The target was a copper-binding protein from Caulobacteraceae.

Target sequence: MEGIGVVRAIDPAAGRITISYEPIEHLNWPSGTMPFRVGKTALLEGMTVGTKVRFRLESQEITDLKPF

Starting antibody Fv: VH: QVQLQQSGGGSVKPGGSLKLSCSASGFTINNGEMSWVRQTPEKRLEWVASMSLEDMTQYPDTVKGRFTISRDTVKNIVYLQMSSLRSEDTAMYYCVRYGIYNRYWGQGTTVTVSS VL: DVLLTQTPLSLPVSLGEQASISCRSSQSLGDDPSFTLLEWYLQKPGQSPKLLIYKVSNRASGVPDRFSGSGSGTDFTLKISRVEAEDLGIYYCFQLTQLPPTFGGGTKLEIK

Predicted structure:
Amino acid sequence: MEGIGVVRAIDPAAGRITISYEPIEHLNWPSGTMPFRVGKTALLEGMTVGTKVRFRLESQEITDLKPF
Amino acid sequence: QVQLQQSGGGSVKPGGSLKLSCSASGFTINNGEMSWVRQTPEKRLEWVASMSLEDMTQYPDTVKGRFTISRDTVKNIVYLQMSSLRSEDTAMYYCVRYGIYNRYWGQGTTVTVSS
Amino acid sequence: DVLLTQTPLSLPVSLGEQASISCRSSQSLGDDPSFTLLEWYLQKPGQSPKLLIYKVSNRASGVPDRFSGSGSGTDFTLKISRVEAEDLGIYYCFQLTQLPPTFGGGTKLEIK
């Protein structure tokens, strides 16, 4: 599934990124904040708190993460 | 109609365990965020567990390792397994369903932990 | 953790008066309302909390338009333009912008 949010915290050692995300309309899923795991730590490179991002979530991990 | 019916509360001594149940109707629990929020005798509200996207769970440090949120998708029930209970866990426990435009709360279940 | 401080703790009003409740956060909850997950709840006597406002200023389904929310950063306000008897109870602000999610301490709205 794909989502849009704002980065709230980054923990590279734990491989986690906390994102406040918009509703995911096709899943009828509300806004929330989650400390997502990343599939690859390289996805966190250059990422900063306050960045607006588009992300893809698969099997409880972020598999794609892009600023926009 | 979204409805949440709770059960499983009671009195227990410190160190004991309880399992709270939250039966859902009007929606499927595997399609939405579910959480548990407790209200102390002083009327303070505290978040204590959530099950969110792809069944990812979260807990505050105050209950981590002692409380477990889980679900039974066949029976459409969300559970809160509580262990190693302490007097400060005494509260009214609510299950909560998060929708986009509203929140749905169960009726509450009282848990009392005392000697 | 984000501490939400509500003022006043108790707010006596006459029916038909305006009421205003403040919620101040110990950390900024951001300037973009699309990502500021600040909510207001009312708990009437003997009932579960009910959502009034989400994302600072959006009324939940079925909430009368006499309720309005506003604010940004660290300062948020709930206003009730004309208090009715059904509005009495304890009001809580709640934030999910930062983890862990936290509630304010409550404001009791009661008849003078």

All structures and shifts in binding described here were computed, and none was checked by experiment.

## Candidate 1

The first candidate changed L:leucine 37 to isoleucine and L:leucine 99 to lysine. (H: and L: mark the antibody's heavy and light chains, each numbered sequentially; unprefixed residues are the target's.) L:Leu37 had rested against Ser31 and Gly32, and L:Leu99 against Thr18, Thr33, Met34 and Pro35.

The pair amounted to a large downgrade in predicted binding. No reliable bound arrangement emerged. Burying a charge beside methionine and proline may have been costly, but neither replacement was tested alone.

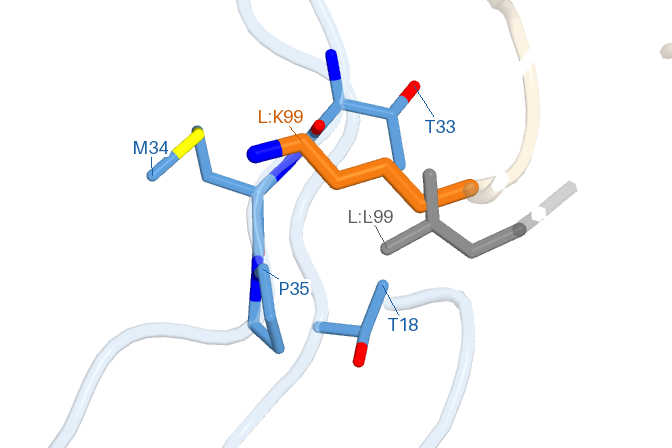
L:leucine 99 to lysine, overlaid on the earlier pose near Thr18, Met34 and Pro35, with the old side chain gray, the new one orange and target residues blue. These views use one predicted model apiece and draw its polar contacts as dashes; the description keeps to bonds found in a majority of the models.

## Candidate 2

Next came H:glycine 99 to threonine and L:lysine 55 to glycine. The glycine had grazed Pro30, while the lysine had hydrogen-bonded to Ser31.

The computed verdict was a probable large loss of affinity. The antibody could not be placed with confidence, so the missing hydrogen-bond donor was only one possible cause.

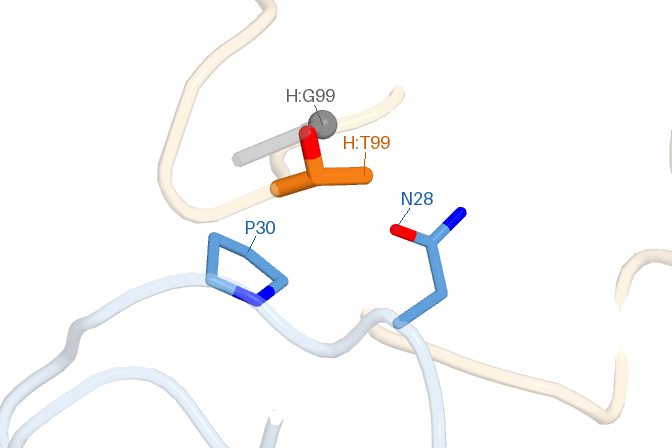
H:glycine 99 to threonine, overlaid on the earlier pose near Asn28 and Pro30.

## Candidate 3

This candidate combined H:leucine 53 to threonine with L:phenylalanine 35 to leucine. H:Leu53 had nestled among Met1, Tyr21, Ile24, Trp29, Phe36 and Leu57. L:Phe35 had covered Gly5, Val6, Glu22 and Lys52, its backbone hydrogen-bonding to Arg8.

Modelling said the pair greatly weakened the interface, and gave no dependable complex. Shrinking both side chains plausibly removed too much nonpolar packing.

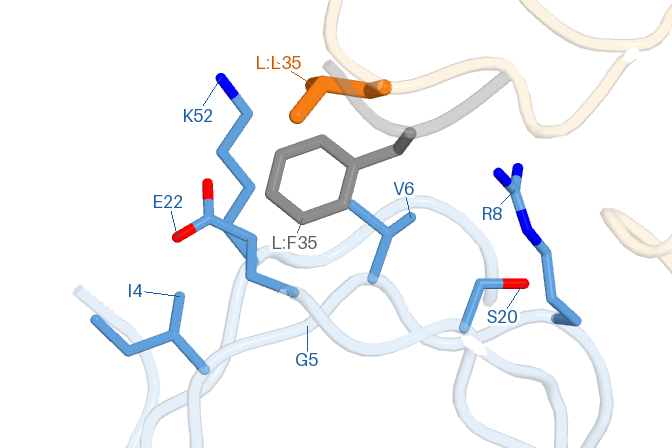
L:phenylalanine 35 to leucine, overlaid on the earlier pose near Gly5, Val6, Glu22 and Lys52.

## Candidate 4

The replacements were H:glycine 32 to alanine, at the edge of Trp29, and H:leucine 53 to asparagine, within the hydrophobic cluster just described.

The change seemed to hurt predicted binding. The alanine found no lasting contact, and the asparagine kept only Trp29. H:Ser52 also lost Met34, and H:Glu54 lost packing and a hydrogen bond at Gln60. A polar amide probably suited the cluster poorly, though the alanine may have contributed.

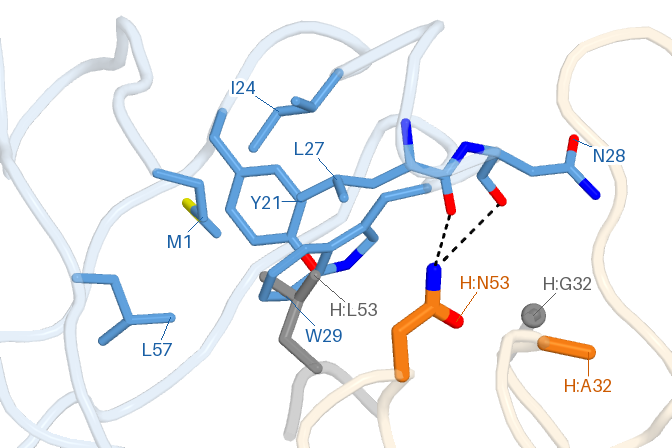
H:leucine 53 to asparagine and H:glycine 32 to alanine, near Tyr21, Ile24, Trp29 and Leu57.

## Candidate 5

Here H:glycine 32 to leucine, beside Trp29, accompanied H:methionine 56 to leucine. The methionine had lain against Met34, Phe36 and Gln60.

In the calculation, the pair appeared to compromise binding severely. No trustworthy pose remained to explain why, although branched leucine might have fitted badly in place of either tiny glycine or flexible methionine.

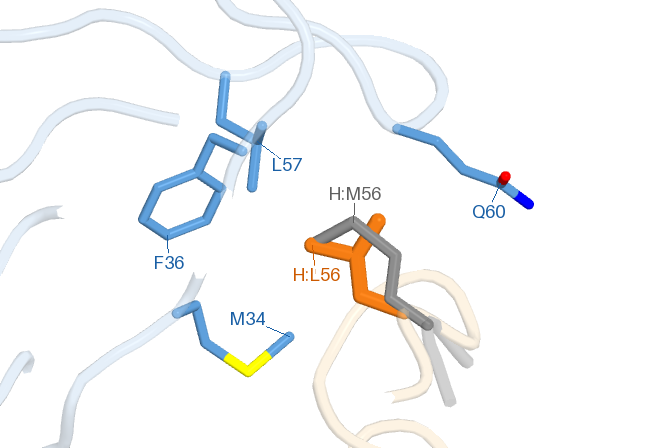
H:methionine 56 to leucine, near Met34, Phe36, Leu57 and Gln60.

## Candidate 6

A single replacement, L:proline 101 to tyrosine, altered a residue with no persistent target contact.

The predicted consequence was much worse binding, without a settled pose. Contacts offered no explanation, but proline restricts the backbone and may have helped shape this binding loop.

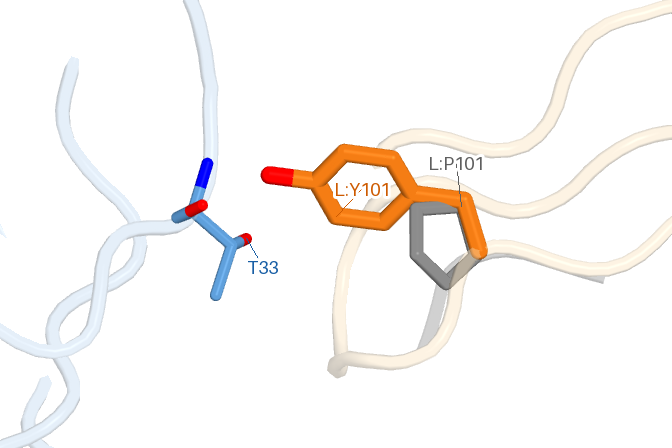
L:proline 101 to tyrosine, overlaid on the earlier pose near Thr33.

## Candidate 7

This candidate changed L:serine 34 to arginine and L:leucine 96 to phenylalanine. The serine had scarcely reached Glu22. The leucine had touched Thr33 and bonded to it through its own backbone.

The pair counted as a predicted upgrade to binding and became the working design. L:Arg34 lay against Glu22 and formed a salt bridge with it, despite the nearby positive charge of Lys52. L:Phe96 rested on Gly32 and kept the backbone hydrogen bond, while H:Ser52 left Met34. Both the charge pairing and a flat ring over glycine were plausible gains, but their shares could not be separated.

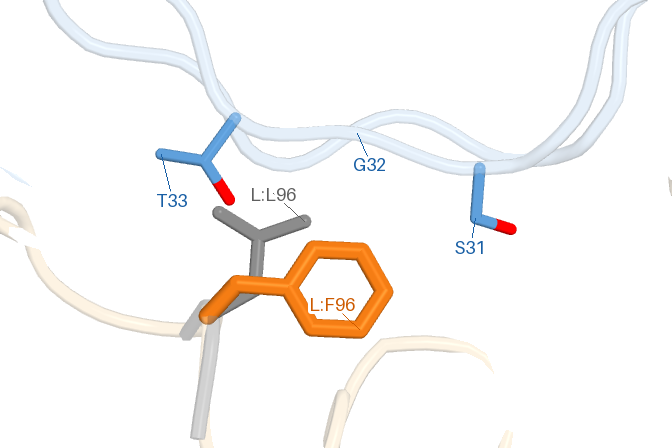
L:leucine 96 to phenylalanine, near Ser31, Gly32 and Thr33.

## Candidate 8

H:serine 52 to phenylalanine was paired with L:proline 101 to tyrosine. In the working design the serine hydrogen-bonded to Tyr21, and the proline still lacked a regular partner.

The modelled reading was a probable loss of affinity. H:Phe52 met Met34, L:Tyr101 hydrogen-bonded to the Thr33 backbone, and H:Ile100 reached Glu25. However, the serine's bond vanished, and H:Leu53 lost Tyr21, Ile24 and Phe36. The new contacts apparently came at the expense of more valuable ones.

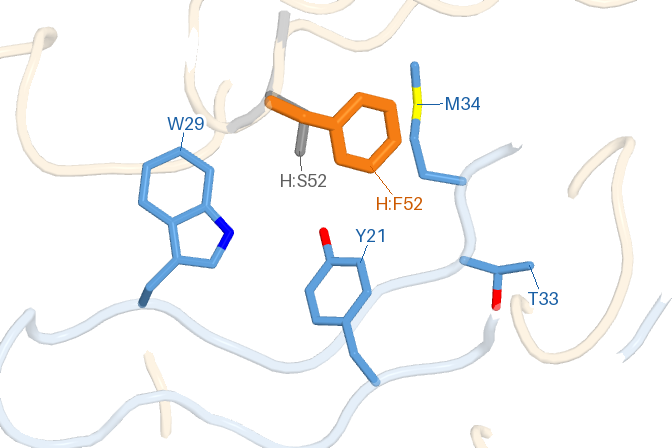
H:serine 52 to phenylalanine, near Tyr21, Trp29 and Met34.

## Candidate 9

H:glycine 32 to tyrosine was tried alone, where the glycine had just brushed Trp29.

The model indicated a much weaker interface. The tyrosine also merely brushed Trp29, while L:Thr97 lost Arg8 and L:Leu99 lost Met34. Since the alanine and leucine candidates had also fared poorly, this loop may have needed glycine's small size or backbone freedom.

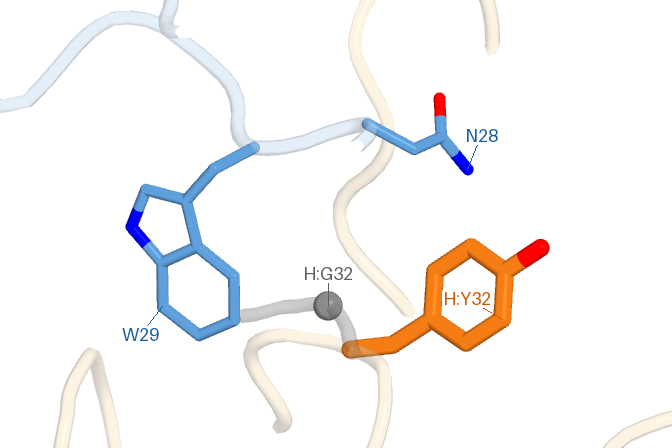
H:glycine 32 to tyrosine, near Asn28 and Trp29.

## Candidate 10

The replacement was H:glutamine 58 to glutamate. The glutamine had hydrogen-bonded to the Thr33 backbone and leaned on Met34 and Pro35.

This seemed to harm computed binding. Glutamate gained a salt bridge to Arg16 and kept Pro35, but lost the other contacts; H:Ser52 traded its Tyr21 bond for Met34. Unlike an amide, a carboxylate cannot donate a hydrogen bond, and the salt bridge apparently did not compensate.

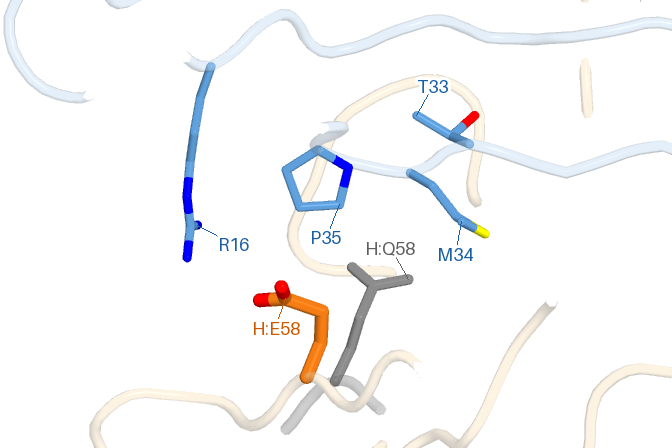
H:glutamine 58 to glutamate, near Arg16, Thr33, Met34 and Pro35.

## Candidate 11

L:proline 101 to tyrosine returned, now alone on the updated working design, where the proline had no stable hold on the target.

By prediction, it appeared to compromise binding. The tyrosine hydrogen-bonded to the Thr33 backbone and H:Glu54 gained packing at Ser59, but L:Leu99 lost Thr18. Every candidate lacking this proline had suffered, consistent with a role in shaping the loop.

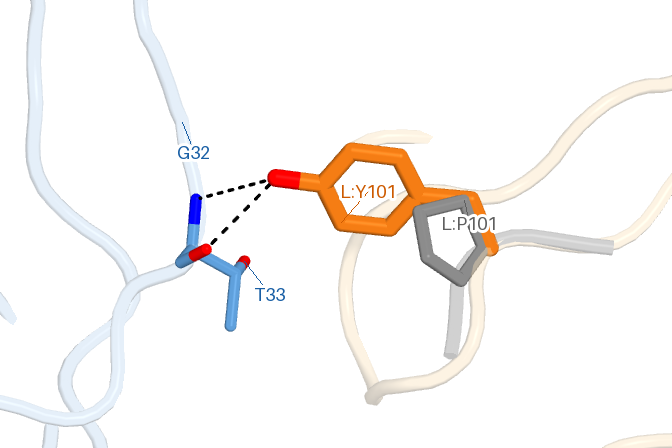
L:proline 101 to tyrosine, near Gly32 and Thr33.

## Candidate 12

This candidate joined H:serine 52 to phenylalanine with H:glycine 99 to glutamate. The serine had bonded to Tyr21, and the glycine had skimmed Pro30.

As for the computed consequence, binding worsened. H:Glu99 hardly touched Pro30, while H:Phe52 pressed against Trp29 and Met34. As in candidate 8, H:Leu53 lost Tyr21, Ile24 and Phe36, suggesting that the bulky ring displaced its neighbour.

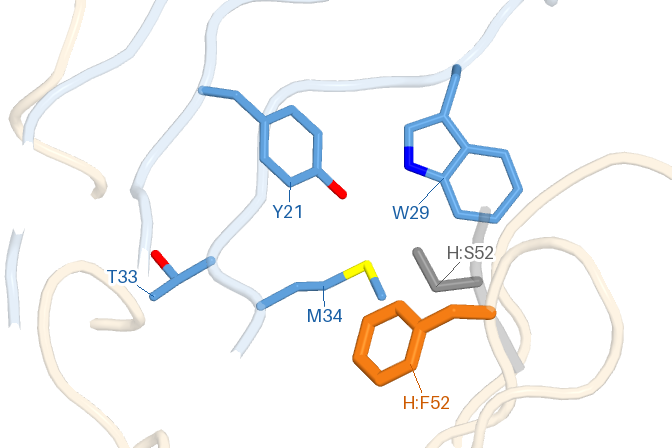
H:serine 52 to phenylalanine, near Tyr21, Trp29, Thr33 and Met34.

## Candidate 13

H:glutamate 33 to histidine altered a side chain that had lain against Trp29.

It amounted to a roughly neutral replacement for predicted binding and was not kept. Histidine retained Trp29, suggesting that this contact did not require a negative charge. Nearby shifts may have cancelled out: H:Ser52 exchanged Tyr21 for Met34, H:Glu54 moved its packing from Leu57 to Ser59, and H:Leu53 lost Ile24.

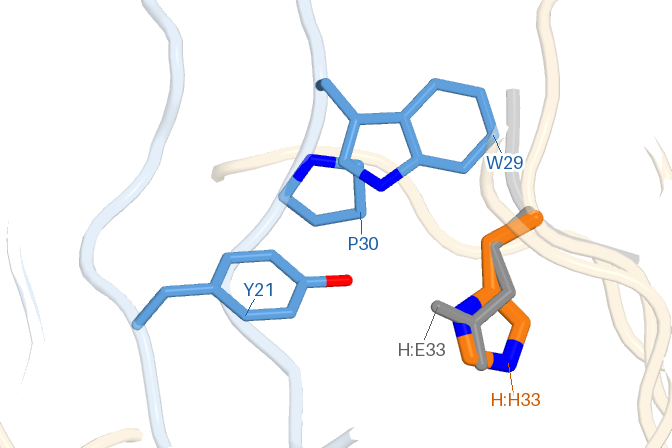
H:glutamate 33 to histidine, near Tyr21, Trp29 and Pro30.

## Candidate 14

H:glycine 99 to glutamate was now tested alone, at the same glancing contact with Pro30.

The prediction read as a probable gain in affinity, and the replacement entered the working design. The glutamate still only grazed Pro30, so target contacts did not explain the gain. The result did point to H:Phe52 as the liability in candidate 12, showing how a pair can hide a useful replacement.

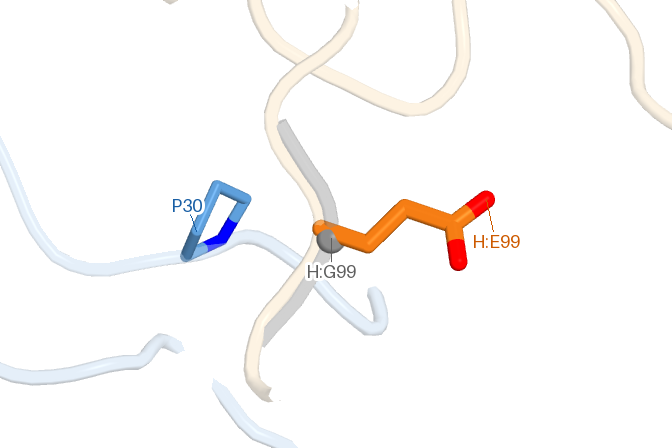
H:glycine 99 to glutamate, near Pro30.

## Candidate 15

The replacements were H:asparagine 30 to tyrosine and H:asparagine 31 to serine. Both asparagines had lightly touched Trp29, the latter also Leu27 and Asn28.

The model left the interface about as strong as before, and neither replacement was carried forward. The same faint contacts persisted, although H:Leu53 lost Met1. These positions were probably too peripheral to matter much.

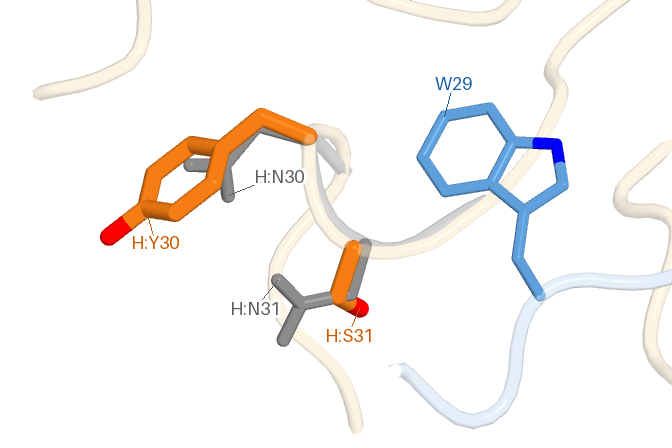
H:asparagine 30 to tyrosine and H:asparagine 31 to serine, near Trp29.

## Candidate 16

H:glutamate 54 to methionine came with L:arginine 34 to glutamate. H:Glu54 had contacted Leu57 and Gln60 and hydrogen-bonded to the backbone of Ser59 and Gln60. L:Arg34 had paired with Glu22.

The change seemed to hurt predicted binding badly, leaving no convincing pose. Methionine could not replace those side-chain hydrogen bonds, and glutamate would be expected to repel Glu22. Either could have been responsible.

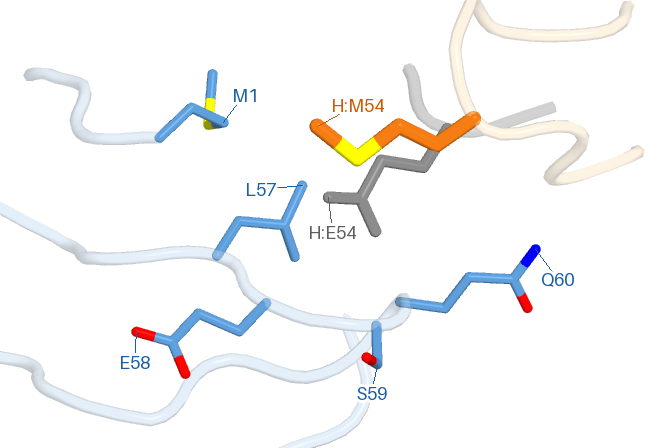
H:glutamate 54 to methionine, overlaid on the earlier pose near Leu57, Ser59 and Gln60.

## Candidate 17

This candidate changed L:phenylalanine 35 to aspartate and L:leucine 99 to asparagine. The phenylalanine had covered Ile4, Gly5, Val6, Glu22 and Lys52; the leucine had covered Thr18, Thr33, Met34 and Pro35.

In the model, the pair appeared to compromise binding heavily. No well-defined complex emerged, plausibly because small polar groups could not supply the lost hydrophobic packing.

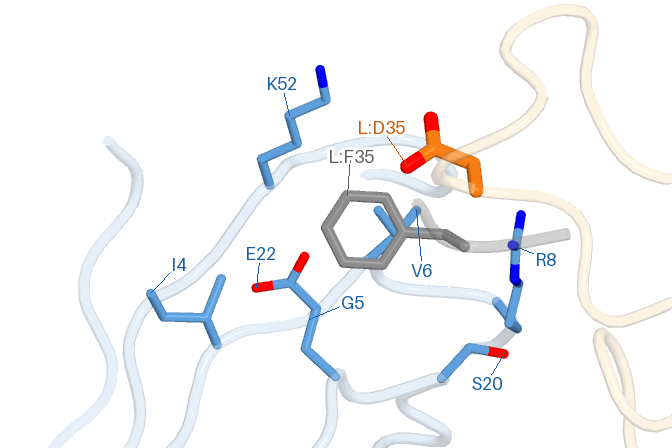
L:phenylalanine 35 to aspartate, overlaid on the earlier pose near Ile4, Val6, Glu22 and Lys52.

## What the predictions favored

Candidate 14 was the best overall, with far better predicted binding than the start and a confidently modelled interface. It carried L:Arg34, L:Phe96 and H:Glu99.

Final sequence: VH: QVQLQQSGGGSVKPGGSLKLSCSASGFTINNGEMSWVRQTPEKRLEWVASMSLEDMTQYPDTVKGRFTISRDTVKNIVYLQMSSLRSEDTAMYYCVRYEIYNRYWGQGTTVTVSS VL: DVLLTQTPLSLPVSLGEQASISCRSSQSLGDDPRFTLLEWYLQKPGQSPKLLIYKVSNRASGVPDRFSGSGSGTDFTLKISRVEAEDLGIYYCFQFTQLPPTFGGGTKLEIK

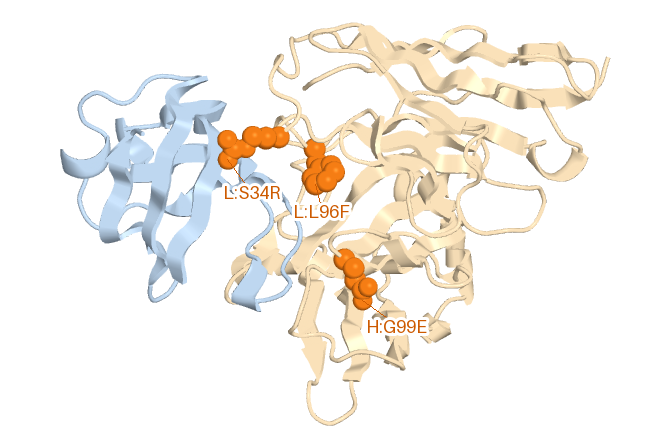
The whole final complex, with the target pale blue, the antibody pale orange and side chains that differ from the start as orange spheres.

The predictions favored substantial hydrophobic side chains: H:Leu53 in the cluster around Tyr21, Trp29 and Phe36, H:Met56 and L:Leu99 around Met34, L:Phe35 over Gly5 and Val6, and L:Phe96 on Gly32. H:Ile100, never varied, covered Pro23 and Asn28 through Pro30.

The favored polar residues had specific partners. L:Arg34 paired with Glu22 and the unvaried L:Asp32 with Lys52, while small H:Ser52 bonded to Tyr21, and H:Glu54 and H:Gln58 to the target backbone. H:Glu99 was favored for reasons the contacts left open.

Although much of the evidence came from paired replacements, the predictions argued against making the hydrophobic anchors smaller or polar, crowding H:Leu53 with a neighbouring ring, facing Glu22 with an acid, or trading the H:Gln58 amide for a charge. They also favored leaving H:Gly32 and L:Pro101 alone, however little those residues touched the target.